The starting design was an 82-residue helical minibinder directed against a single-stranded DNA-binding protein. All structures and binding outcomes described here were estimated computationally, and none was measured.

Target sequence: MNSSNQQQAENHHSPITTTLSGVITKSPSRIKGNTGRPMVKATILAESDKRSSYPLTVVGFDIMALELMAHLRGERLTVTGRMEWNGGYSIVADQIVSV

Starting binder: MSEEIRQKARELVRRYAKGPLTEEDLDGFAELLLNVIKLARELGEVTAENLVRVAKENYGPREPGKAVLELLKDLEEVVKAQ

The binder sat against the target helix running from I63 to A70. From its second helix, F29 lay among target R30, P38, A65, L66 and M69, while D25 formed a salt bridge with target R30. Binder L32, A55, Y59 and P61 gathered around target I63 at one end of the target helix, and binder V68 and L71 met target L66 near its middle. At the other end, binder A17 and L21 rested on target M69. Main-chain hydrogen bonds joined binder K18 to target M69 and binder R62 to target D94.

Each mutant was compared with the reference, meaning the best design so far, which was initially the starting binder.

## Mutant 1: L72F

Adding L72F to the binder was predicted to make binding tighter. The leucine, in the fourth helix, had made no lasting contact with the target, whereas the phenylalanine just reached target I63. Binder A67 also gained a backbone hydrogen bond to target E67. The direct contact was so light that the larger ring may have acted mainly by adjusting how the helix sat. This mutant became the reference.

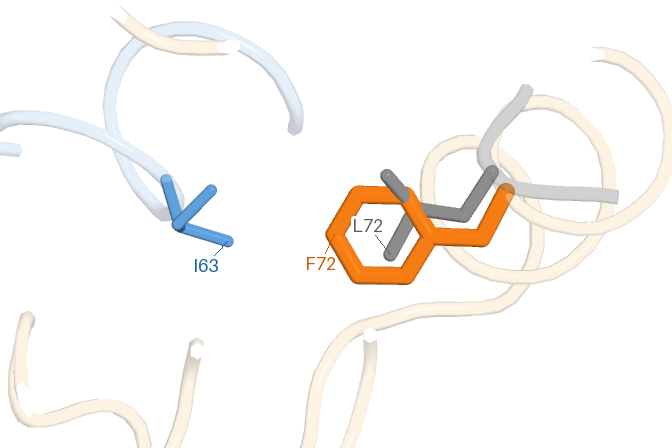
L72F beside target I63, with the old side chain in gray, the new one in orange and the target residue in blue. The close-ups each come from a single predicted structure, whose polar contacts are dashed; only those that persist from model to model count as bonds in the text.

## Mutant 2: F72Y

Per the predictions, F72Y appeared to compromise binding. Tyrosine grazed target I63 as phenylalanine had, but binder A55 and Y59 lost their packing against that residue, and the bond from binder A67 to target E67 disappeared. The added hydroxyl may have been hard to accommodate, disturbing the surrounding fit. F72 was retained.

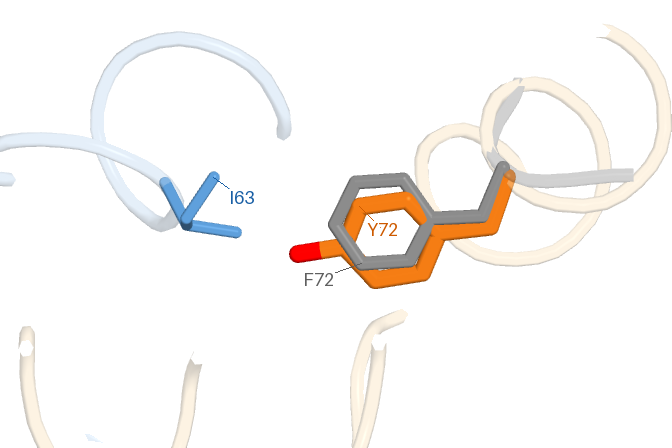
The F72Y swap, shown with target I63.

## Mutant 3: Y16F

With Y16F, modelled binding was essentially unaffected. In the first helix, the tyrosine had only brushed target M69 and A70, while phenylalanine settled against target L66 and A70. The hydrogen bond between binder A67 and target E67 was lost, however, perhaps offsetting the closer nonpolar contact. The swap was not carried forward.

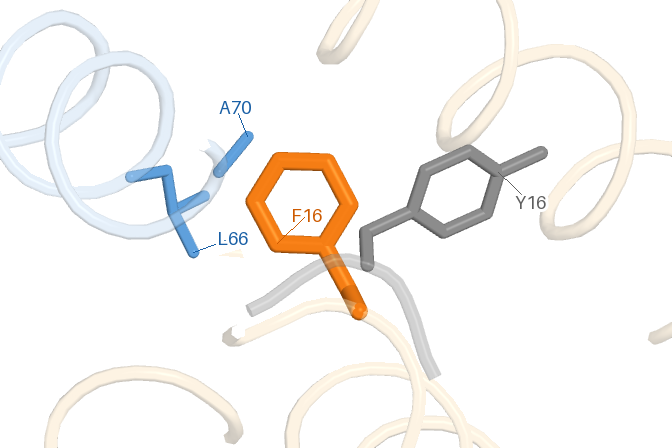
Y16F alongside target L66 and A70.

## Mutant 4: F29H

Introducing F29H was expected to make binding much weaker. Histidine at this second-helix position preserved the contacts with target P38, A65 and L66 but lost those that phenylalanine had made with target R30 and M69. A smaller, polar ring probably covered this largely hydrophobic patch less well, and its nitrogens would be costly to bury without hydrogen-bond partners. The reference kept F29.

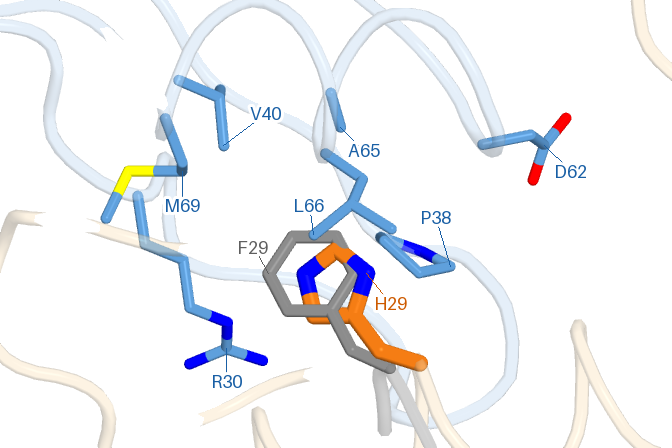
F29H among target R30, P38, V40, D62, A65, L66 and M69.

## Mutant 5: V13W

According to the calculations, V13W appeared to impair binding. The first-helix valine had scarcely reached target L66, whereas tryptophan pressed on both L66 and M69. Elsewhere, binder L32 exchanged its contact with target I63 for contacts with target P38 and L66, and binder L71 lost target L66. The bulky indole seemed to win its contacts by disrupting those of other residues, and V13 was kept.

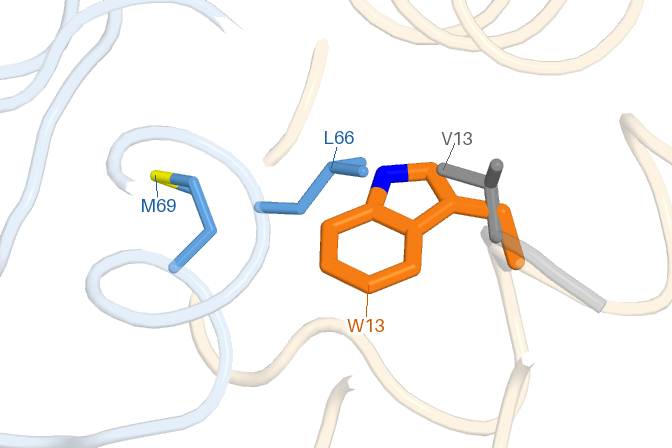
V13W next to target L66 and M69.

## Mutant 6: E24R

In the case of E24R, predicted binding stayed about the same. The glutamate, in the second helix, had formed a salt bridge with target K32, and arginine found no stable partner in its place. That a charge reversal cost so little suggested that the bridge contributed little, as is common for ion pairs exposed to water. The reference was unchanged.

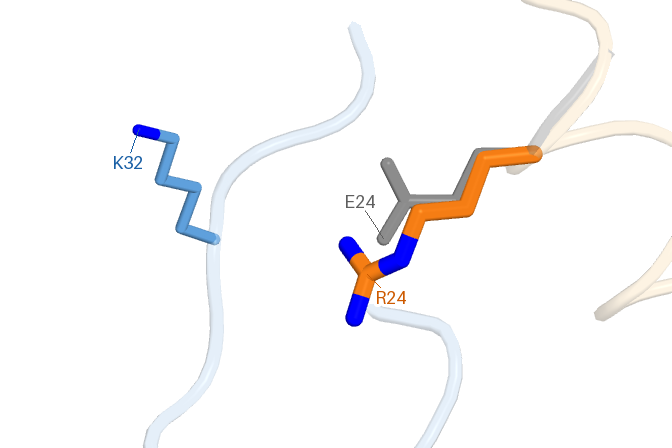
The E24R swap, shown with target K32.

## Mutant 7: E63D

Placing E63D in the binder was predicted to weaken binding. In the loop before the fourth helix, glutamate had lightly touched target D94 and Q95. Aspartate, with the same charge but one methylene fewer, made no persistent contact. The loss of such marginal contacts did not adequately explain the result. E63 remained in place.

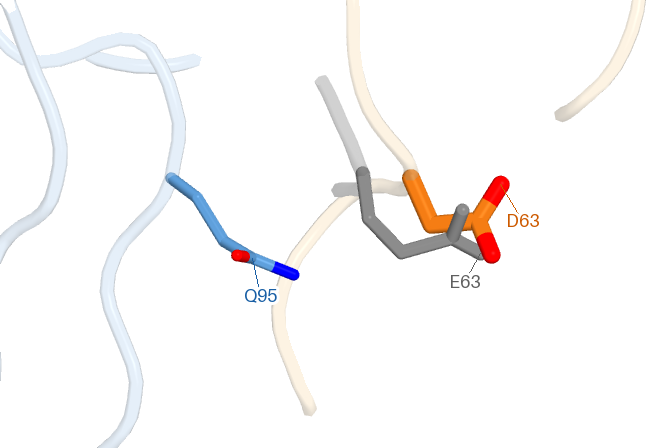
E63D near target Q95.

## Mutant 8: G19N

Per the modelling, G19N appeared to boost binding. Glycine, in the loop after the first helix, had only skimmed target M69 and L72. Asparagine lay against target P28 and M69, shared a main-chain hydrogen bond with M69, and also hydrogen-bonded to the target backbone at M69 and H71. Its short amide seemed well suited to the backbone groups at the end of the target helix, apparently outweighing the loss of a hydrogen bond from binder G65 to target E67. The design carrying L72F+G19N became the reference.

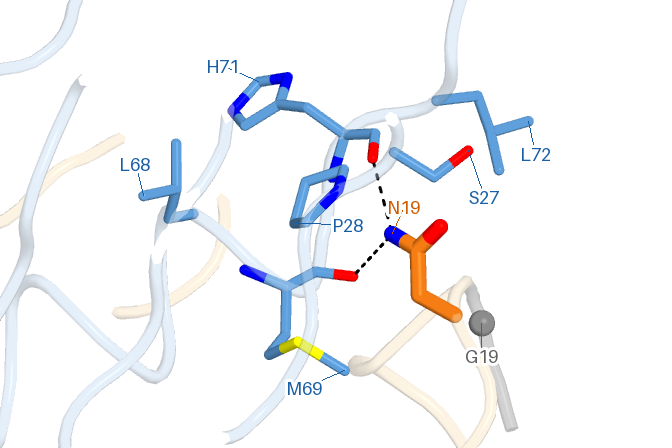
G19N with target S27, P28, L68, M69, H71 and L72.

## Mutant 9: R15K

As for R15K, computed binding was largely unaffected. Neither arginine nor lysine at this first-helix position engaged the target consistently, and the positive charge was conserved, so the interface had little apparent reason to respond. The swap was set aside.

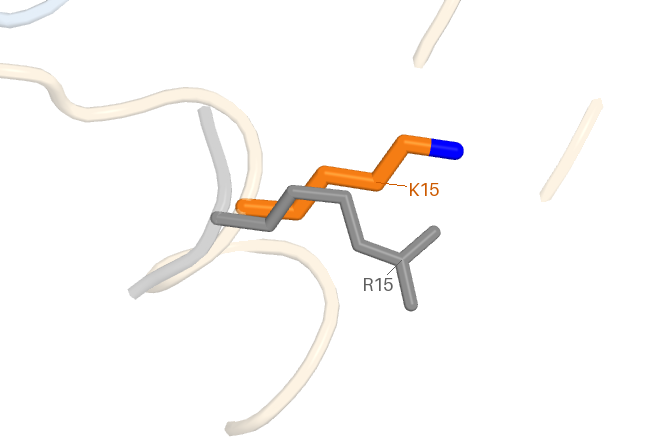
R15K, with no target residue near enough to be drawn.

## Mutant 10: L26V

Adding L26V was expected to make no real difference to binding. Although the position lay in the second helix beside binder D25, neither leucine nor the smaller, branched valine held a contact with the target. The reference retained L26.

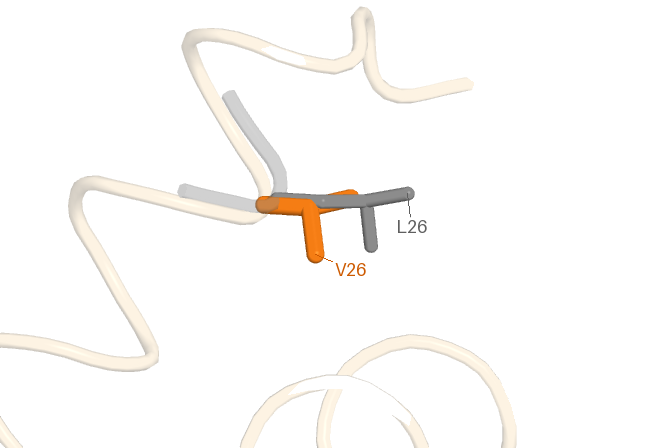
L26V, shown without target residues because none lay close enough.

## Mutant 11: E63G

By the computed estimate, E63G appeared to be neutral. In the current reference the loop glutamate rested on target Q95, whereas glycine only grazed target M64 and D94. Binder R62 gained a contact with target T80, and the backbones of binder G65 and K66 bonded to target E67. In exchange, binder A55 lost target I63, and binder P61 lost target I63 and M64.

Glycine's flexibility may have let the loop trade packing for hydrogen bonds, a compensation not seen with aspartate. The swap was not adopted.

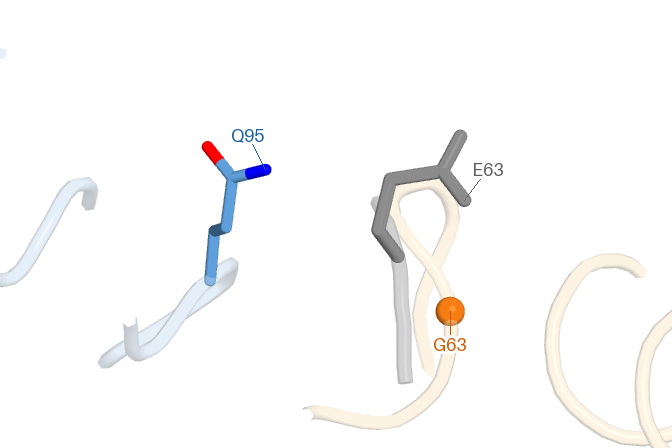
The E63G swap beside target Q95.

## Mutant 12: D25E

With D25E, predicted binding hardly changed. The second-helix aspartate had both leaned on target R30 and formed a salt bridge with it. The longer glutamate kept the packing but had a backbone hydrogen bond in place of the bridge. Binder F29 also regained a contact with target R30 that the reference by then lacked. The two arrangements seemed roughly equivalent, and D25 stayed.

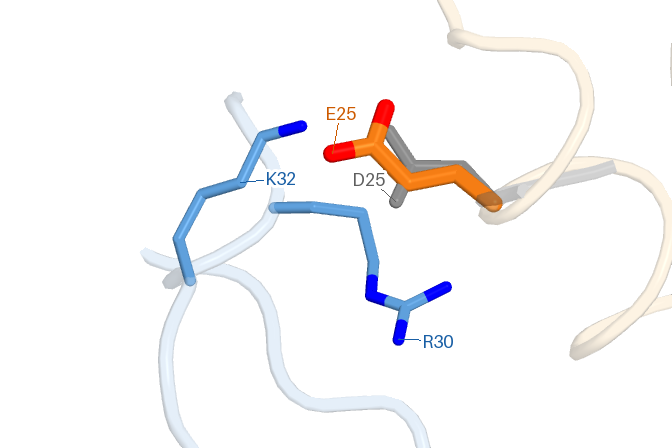
D25E alongside target R30 and K32.

## Mutant 13: L51M

Introducing L51M was predicted to leave binding much as it was. The swap exchanged one hydrophobic side chain for another of similar size in the third helix, and neither made sustained contact with the target. It was not carried forward.

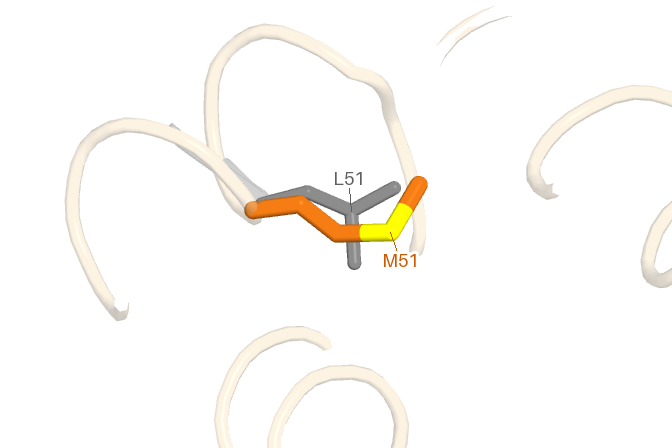
L51M, with the old binder laid onto the new pose and no target residue close enough to draw.

## Mutant 14: K18H

In the models, K18H appeared to have little effect on binding. Like lysine, histidine at this loop position shared a main-chain hydrogen bond with target M69 and lay against target A70 and L72. It added a hydrogen bond to the backbone of target A70, without evident benefit. The position probably contributed through features common to both residues, and K18 was kept.

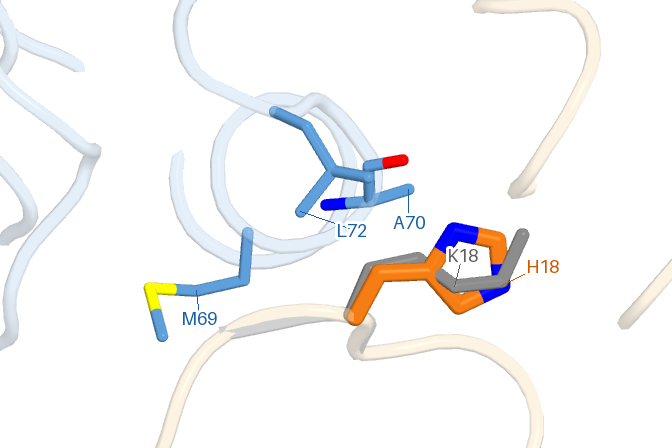
K18H with target M69, A70 and L72.

## Mutant 15: A81S

On substituting A81S, modelled binding was essentially unchanged. The position lay near the binder's C-terminus in the fourth helix, where alanine had no regular target partner and the serine hydroxyl acquired none. The reference stood.

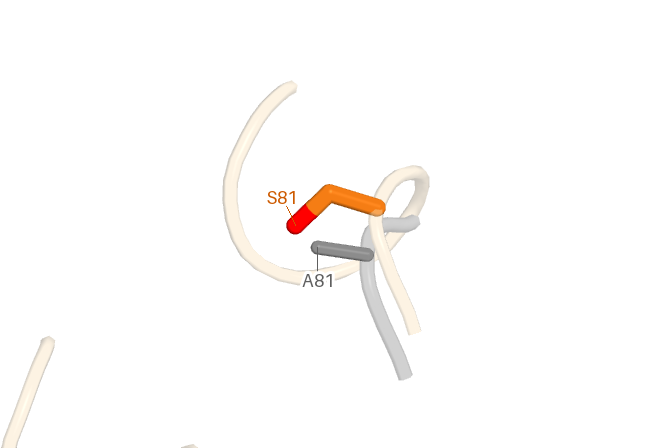
A81S, with no target residue within drawing distance.

## Mutant 16: L21K

Adding L21K was expected to make binding neither tighter nor weaker. The loop leucine had nestled against target M69, which lysine touched only faintly. Binder A17 picked up a contact with target M69 and binder E24 a backbone hydrogen bond to target R30, while binder K18 lost target A70. Nearby residues may thus have compensated for the leucine. The swap was not retained.

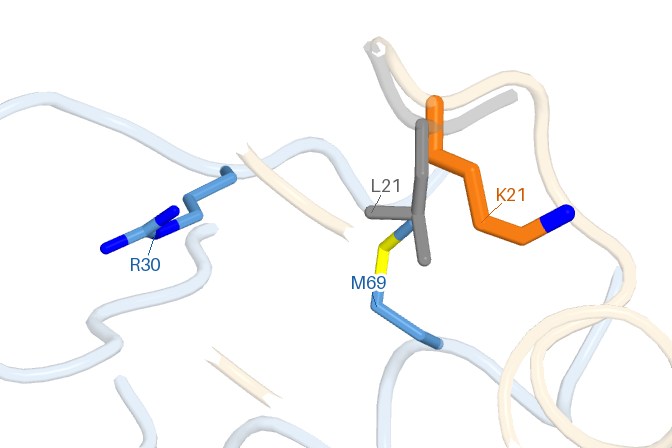
L21K near target R30 and M69.

## The preferred design and the target's requirements

The best design of the series carried L72F+G19N. It was predicted to bind far better than the starting binder, and its interface was modelled with confidence.

Final binder: MSEEIRQKARELVRRYAKNPLTEEDLDGFAELLLNVIKLARELGEVTAENLVRVAKENYGPREPGKAVLELFKDLEEVVKAQ

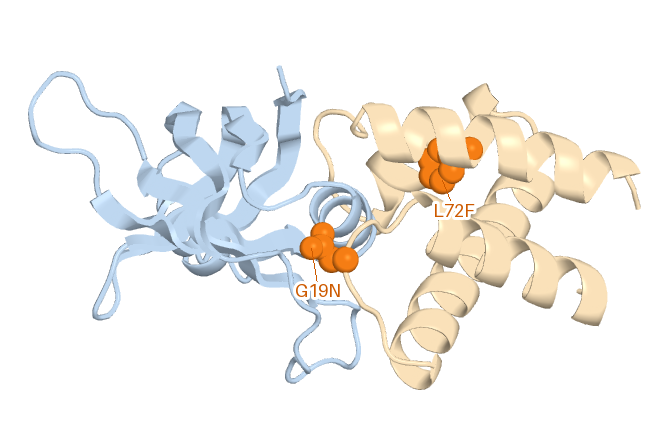
The whole final complex, with the target in pale blue, the binder in pale orange and the side chains that differ from the start as orange spheres.

The predictions favored a binder that covered target I63, L66 and M69 with nonpolar side chains and secured the edges of that patch with hydrogen bonds. At the centre, binder position 29 called for a hydrophobic ring, with phenylalanine far preferable to histidine. Position 19 favored asparagine over glycine, probably because its amide reached the target backbone at M69 and H71. Position 72 favored phenylalanine over both leucine and tyrosine. The final interface also included binder L32, A55, Y59, P61 and V68 around target I63, and backbone bonds from binder K18 to target M69, binder R62 to target D94, and binder A67 and V68 to target E67. Of these binder residues, only K18 was varied.

The predictions argued against adding polarity at binder positions 29 and 72, placing a side chain as large as tryptophan at position 13, and using aspartate at position 63, although glycine was tolerated there. They were largely indifferent to the swaps tried at positions 16, 18 and 21, to losing either salt bridge at position 24 or 25, and to conservative changes away from the interface. Extra contacts were not sufficient in themselves, and the favored swaps added theirs while leaving the packing around target I63 intact.